The surface this nanobody covers, on an Nmd3 N-terminal domain-containing protein from the DPANN group, consists of a helix and a neighboring pair of strands joined by a turn. The binder's CDR1, CDR2 and framework meet the helix, while its long CDR3 loop reaches across to the turn.

Target: MVRTMEGKHPGYYEAILQLRHPTELVLDFVYAEIERKGIYITKEEEEKNGIDIYLADGPFTRDLGHRLQAKFGGEYLVTAKLYGNKDGRDVYRLTVLFRQAHFAKHDLITYRGNTYIVKTLDKEIILQEEKTGKKIRLKYKEMSAIKKVEA

Starting binder: EVQLLESGGGEVQPGGSLRLSCAASGFTISSKTMSWYRQAPGKQREWVSTINIYGSTSYAESVKGRFTISRDNAKNTLYLQMSSLRAEDTAVYYCARLNFRRSSGGSIRVEYVWGQGTLVTVKP

Backbone model:
Amino acid sequence: MVRTMEGKHPGYYEAILQLRHPTELVLDFVYAEIERKGIYITKEEEEKNGIDIYLADGPFTRDLGHRLQAKFGGEYLVTAKLYGNKDGRDVYRLTVLFRQAHFAKHDLITYRGNTYIVKTLDKEIILQEEKTGKKIRLKYKEMSAIKKVEA
Amino acid sequence: EVQLLESGGGEVQPGGSLRLSCAASGFTISSKTMSWYRQAPGKQREWVSTINIYGSTSYAESVKGRFTISRDNAKNTLYLQMSSLRAEDTAVYYCARLNFRRSSGGSIRVEYVWGQGTLVTVKP
């Protein structure tokens, strides 16, 4: 549901979309979706290795973060903080992080001395060892220990 | 430098058709998501249509079924074919793309690149 700015000051926001290490494809997708749904951008802040985008619609932003993980692969986290109360309902500000993985599904990667093929890159990382076919499951906190095999 | 130049605007009767063109220079048009926007007198600029790098298109609800976005990669030109024009379609039409500038520290600044616009007038 698209939220309007009716009755809201220009600095109003409900969520911050934090993009880290986004490819240009991710950036294009994010801005195209914001525009298509008519979501108001309160501001953009440059951040180390990315950008923070302040949006006037919390549910849209949470959904967008989930779709970024599903489509592009990477870490998706949502933190909600109570902001106040309006008309008897609690109002939350969300921080939605998408940290894009530096590798993709089907890539050849190394992890702790062994070589794997990336099988799944959605809610978690599933790797299949090249030599044995054995699968391991990693949380995204392990992402920095993964190196893409280059030619 | 990146430049966008719209043409093809003019006066038309209700129900008529026009094709807008946007000639791009300084980049390959197929490598970027491209959009059309319009701004009627006294109103905010509004999104009309987008074509992404994969050729997928999307449209504002007010123009669905009447407008078609396309591009010709050989001519490096974006098009907006408008049909069944109505008085509320009267506006200056702009083509646009986003530009994502990266610093050495990896921070990202977003800016729009706009054309000069072309006026479409649908007579009452």

Residues are numbered sequentially along each chain, not by an antibody scheme. Every structure and every effect on binding here is a computational prediction, not a measurement.

## Round 1: S58D and R109Y

The binder's S58 rests against target R36, and its R109 forms a salt bridge with target E46. Judged against the starting design, this variant's predicted hold is far looser. No reliable binding arrangement emerges. Losing the salt bridge could matter, but the two substitutions cannot be separated.

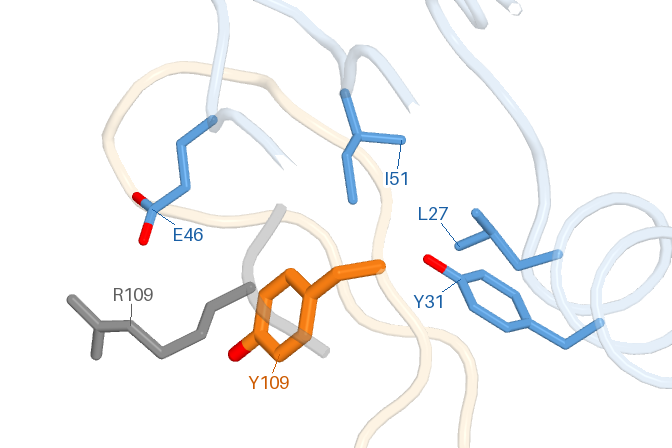
R109Y overlaid on the earlier pose, with the old side chain gray, the new one orange, and target L27, Y31, E46 and I51 blue. In every panel, a dashed line is a polar contact in that particular model; the text goes by what most predictions agree on, which may be fewer bonds.

## Round 2: Y54L and G106T

In CDR2, Y54 touches target L25, while G106 in CDR3 shares a backbone hydrogen bond with target G50. Modelled binding after these substitutions is much weaker. L54 finds no lasting contact, and T106 bonds to target N49 instead of G50. A branched residue may distort the loop where glycine fits easily.

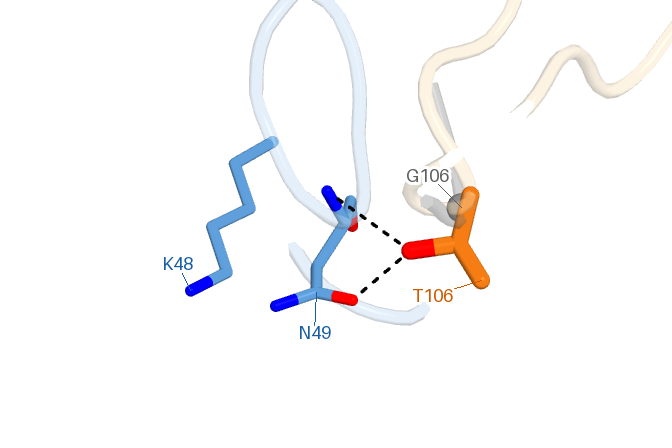
G106T beside target K48 and N49.

## Round 3: G106N and I108Y

Binder G106 and I108 both pair with the backbone of target G50, and I108 also nestles against target P22 and L27. For predicted binding, the pair is highly detrimental. The binder cannot be placed with confidence, perhaps because larger side chains crowd the turn.

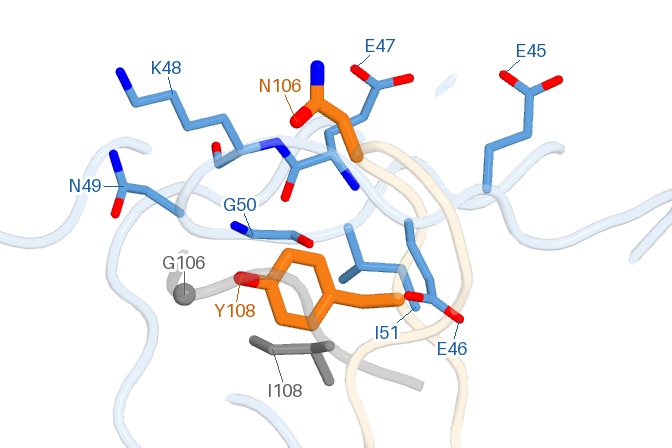
I108Y and G106N overlaid on the earlier pose, along target E45 through I51.

## Round 4: S107R and I108Y

Binder S107 hydrogen-bonds to target E46, next to I108's contacts with P22, L27 and G50. With both substitutions introduced, computed affinity falls sharply. The docking is again uncertain. I108Y is a shared suspect with the previous round, though neither round isolates it.

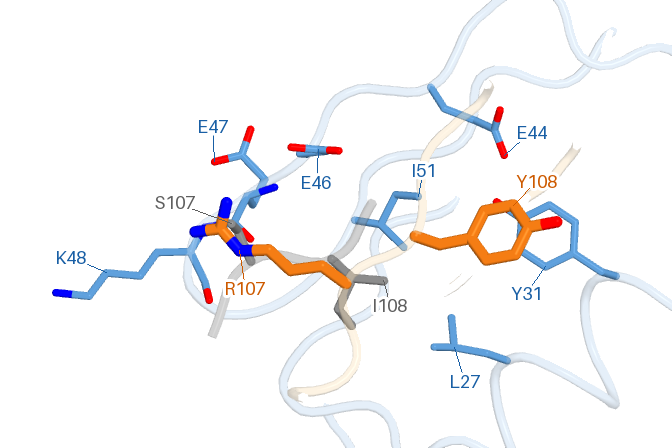
I108Y and S107R near target L27, Y31, E46 and I51.

## Round 5: T33A and G106F

T33 in CDR1 only grazes target D28, while binder G106 bonds to the backbone of target G50. Against the starting design, still the best so far, the expected grip is far looser. The modelled complex is too uncertain to read. Phenylalanine may be too bulky for the turn, although T33A could contribute.

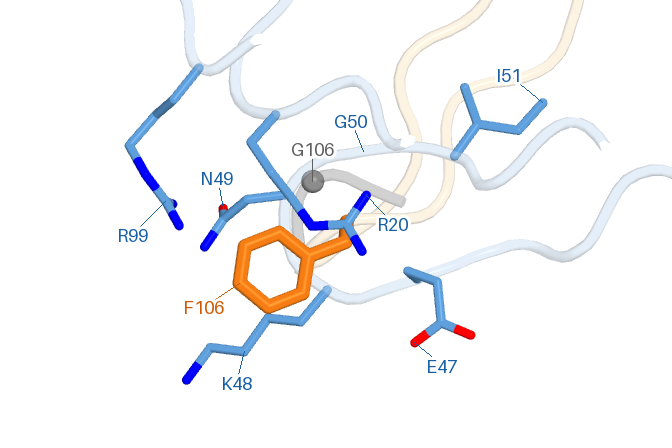
G106F overlaid on the earlier pose, near target K48, N49 and G50.

## Round 6: L98Y and I108V

In CDR3, L98 leans on target Y31, and I108 sits against target P22, L27 and G50. Predicted binding after the change is much weaker, with no dependable pose. The shorter valine might leave a hydrophobic gap, but this round alone cannot assign blame.

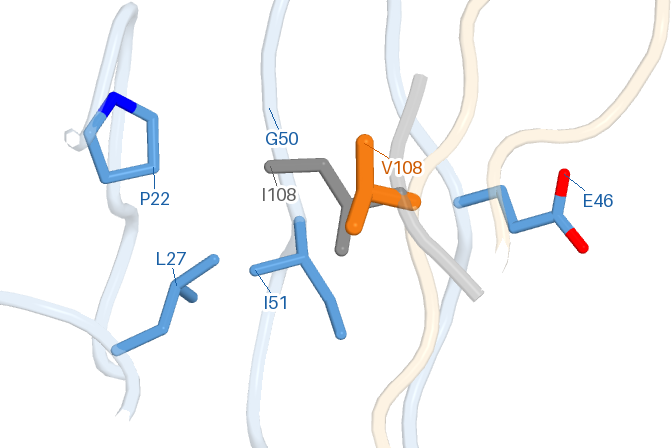
I108V overlaid on the earlier pose, near target P22, L27 and G50.

## Round 7: R102S and S107R

Binder R102 hydrogen-bonds to the backbone of target P22, and S107 to target E46. As far as modelled binding goes, the combination is severely detrimental. Its contacts are unresolved. Arginine near glutamate looks attractive, but it may not fit serine's space, and shortening R102 probably removes an anchor.

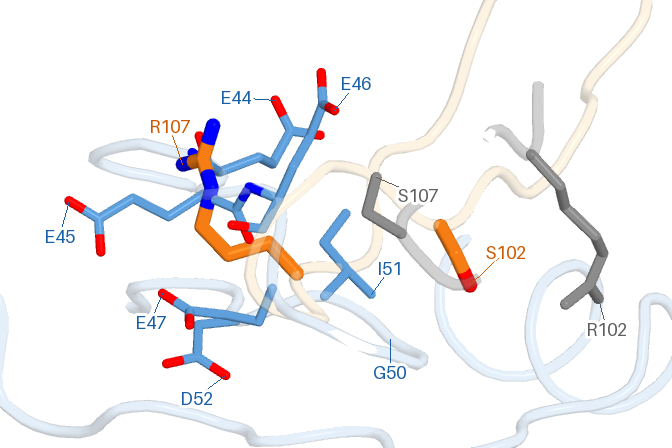
S107R and R102S overlaid on the earlier pose, with target E44 through E47.

## Round 8: V110W

The binder's V110 lies against target Y31. With tryptophan introduced, predicted affinity drops steeply. The variant has no convincing placement on the target. Since this substitution stands alone, a reasonable inference is that the space beside Y31 cannot take such a large ring system.

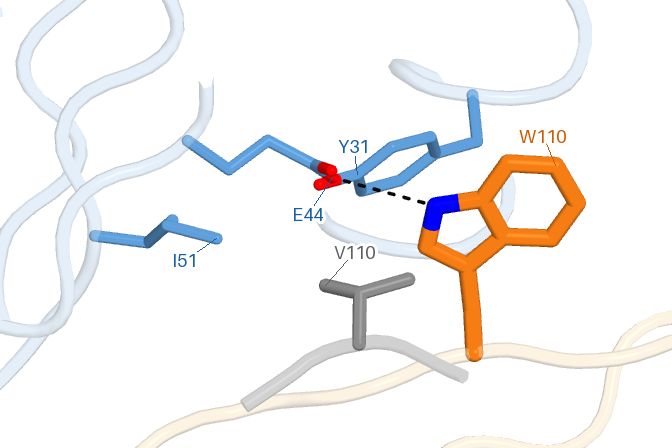
V110W near target Y31, E44 and I51.

## Round 9: F100L

F100 in CDR3 spreads across E24, L27, D28 and Y31 on the target helix. Compared with the starting design, the variant's computed hold is looser. Leucine keeps E24 and L27 but loses D28 and Y31, suggesting that a broad aromatic ring covers this face better.

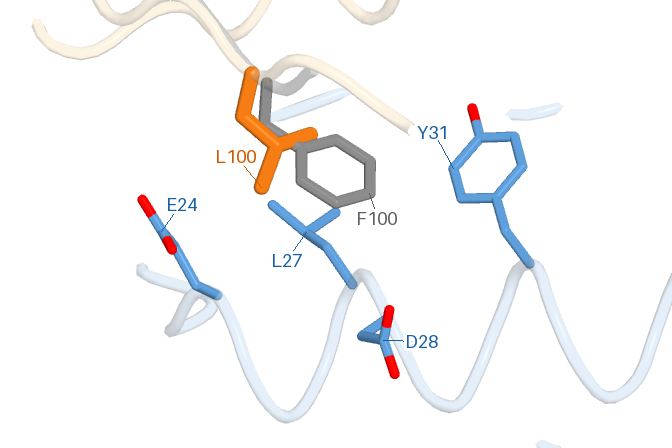
F100L against target E24, L27, D28 and Y31.

## Round 10: N52S and G105D

N52 in CDR2 has no consistent partner on the target, while G105 in CDR3 pairs with the backbone of target N49. Predicted binding after these substitutions is stronger, and both are carried forward.

S52 still has no regular contact, and D105 keeps the backbone bond. Elsewhere, binder T33 gains a backbone hydrogen bond to target D28, binder S35 bonds to target E35, and binder Y54 meets target K71, while F100 loses target E24. Aspartate may complement the nearby target K48, or the binder may settle differently, but neither substitution can take sole credit.

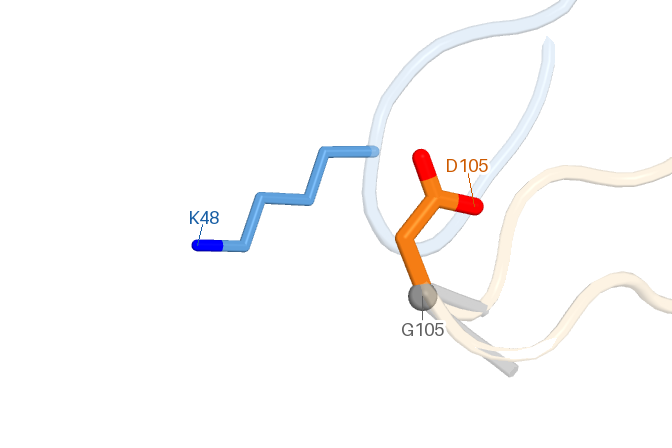
G105D beside target K48.

## Round 11: T33Y and I53Y

Binder T33 now hydrogen-bonds to target D28 and touches A32, while I53 in CDR2 brushes target L25 and D28. For expected binding, the two tyrosines are strongly detrimental. No clear pose remains, possibly because the rings need more room than the helix leaves.

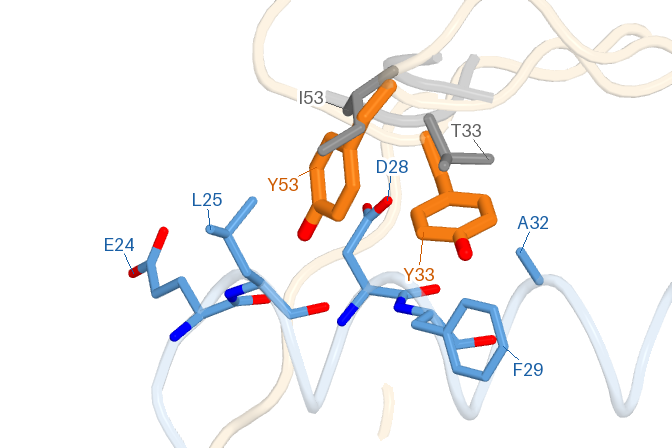
T33Y and I53Y overlaid on the earlier pose, near target L25, D28 and A32.

## Round 12: K32Y and F100Y

K32 in CDR1 forms a salt bridge with target E24, and binder F100 covers target L27, D28 and Y31. With both tyrosines in place, modelled affinity plunges. The new contacts cannot be established. Removing a charge, pushing a hydroxyl against the helix, or both could be responsible.

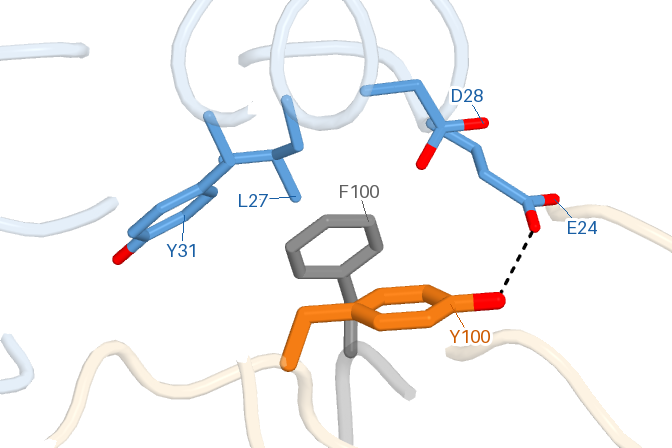
F100Y near target E24, L27, D28 and Y31.

## Round 13: R109K

In the best design so far, R109 rests against target E46 without its original salt bridge. Judged against that design, the variant's predicted hold is about the same, so arginine stays. Lysine also lies against E46, suggesting that either long, positive side chain can serve.

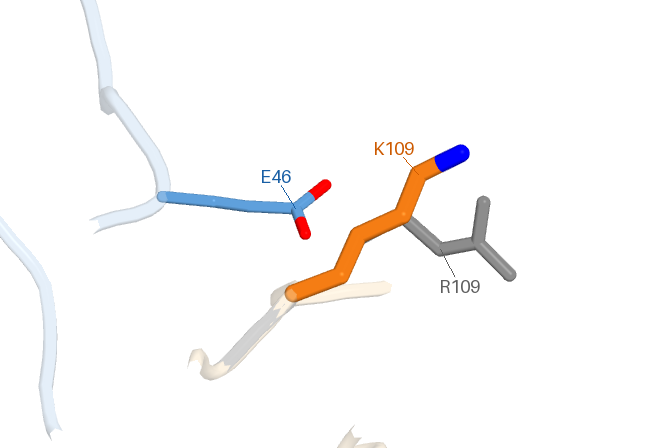
R109K beside target E46.

## Round 14: K32Y

This time binder K32, the salt-bridge partner of target E24, changes alone. Computed binding after K32Y is much weaker. Tyrosine makes no persistent contact, binder T33 loses its hydrogen bonds to target D28, and binder Y54 leaves target K71. The charge pair probably helps hold CDR1 against the helix.

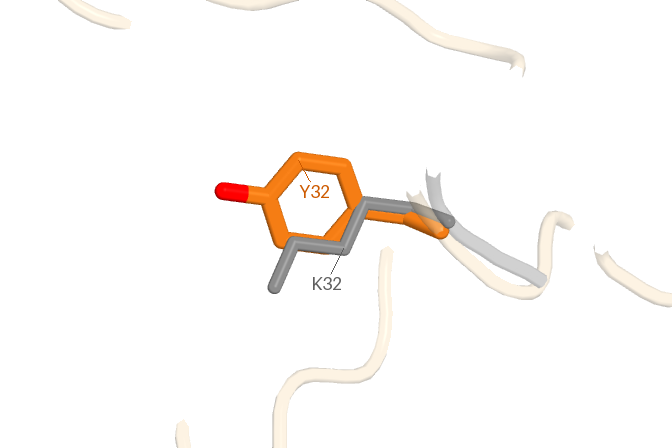
K32Y with the old binder overlaid on the new pose and no target residue close enough to draw.

## Round 15: R102T and I108W

Binder R102 bonds to the backbone of target P22, while I108 contacts target P22, L27 and G50. As far as predicted binding goes, the pair is detrimental.

T102 loses that attachment. W108 keeps isoleucine's contacts, bonds to the P22 backbone and reaches target E24 and I51, while binder F100 regains E24. The added contacts do not explain the result; losing arginine or accommodating tryptophan may cost more than they return.

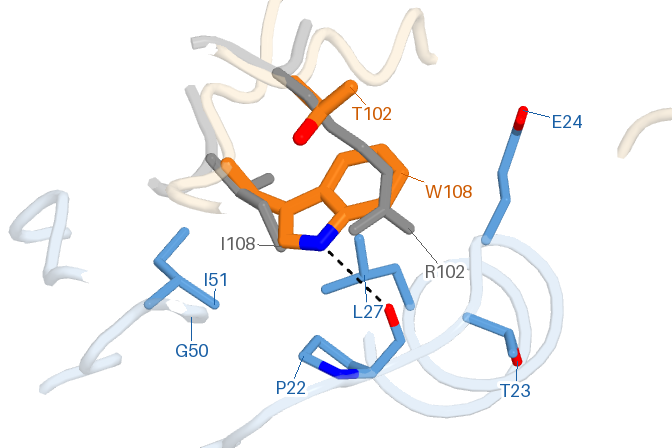
I108W and R102T near target P22, E24, L27, G50 and I51.

## Round 16: L98Y

Binder L98, which touches target Y31, now changes by itself. With tyrosine introduced, predicted affinity rises, and the substitution is kept.

Y98 still meets Y31, while binder W47 gains contact with target R36 and binder Y112 hydrogen-bonds to target E35. Contact between aromatic rings may seat the binder better along the helix. This points to I108V as the likely problem in round 6, although that variant also lacks N52S and G105D.

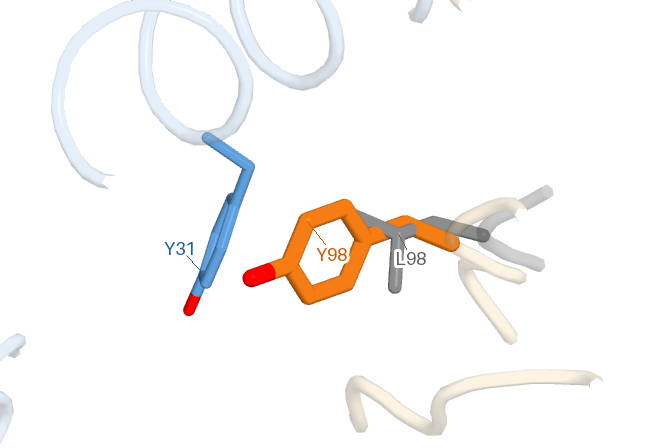
L98Y beside target Y31.

## What the predictions favor

The best design overall carries N52S, G105D and L98Y. It is predicted to bind far better than the starting design, with a confidently modelled interface.

Final binder: EVQLLESGGGEVQPGGSLRLSCAASGFTISSKTMSWYRQAPGKQREWVSTISIYGSTSYAESVKGRFTISRDNAKNTLYLQMSSLRAEDTAVYYCARYNFRRSSDGSIRVEYVWGQGTLVTVKP

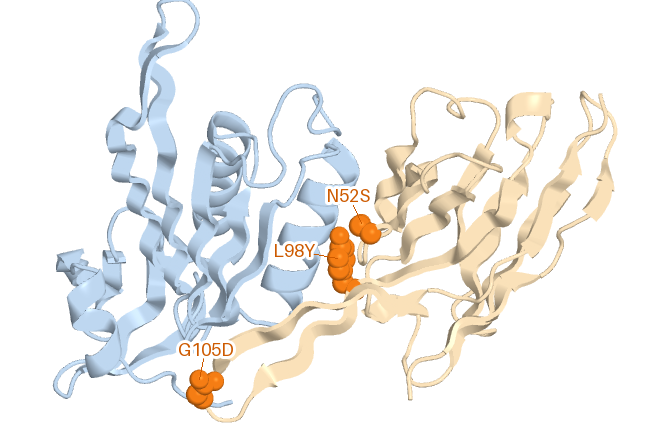
The final complex, with the target pale blue, the binder pale orange, and the side chains changed by N52S, L98Y and G105D as orange spheres.

Along the target helix, the predictions favor aromatic binder residues at 98 and 100, covering L27, D28 and Y31, with a compact valine at 110. The helix's acidic residues call for polar partners: binder K32 for target E24, T33 for D28, and S35, Y37, T50 and Y112 for E35. Binder W47 and S58 support target R36.

At the target's turn, they favor backbone pairing of binder 105, 106 and 108 with N49 and G50. Aspartate fits at 105, at least alongside S52. Binder R102 anchors target P22, while target E46 is met by a small hydrogen-bonding serine at 107 and either arginine or lysine at 109.

The clearest things to avoid are trading the charge at 32 for tyrosine, shrinking F100 to leucine and putting tryptophan at 110. Every variant that alters T33, R102, G106, S107 or I108 is also predicted to bind worse, so keeping them is prudent, though that evidence comes entirely from paired substitutions.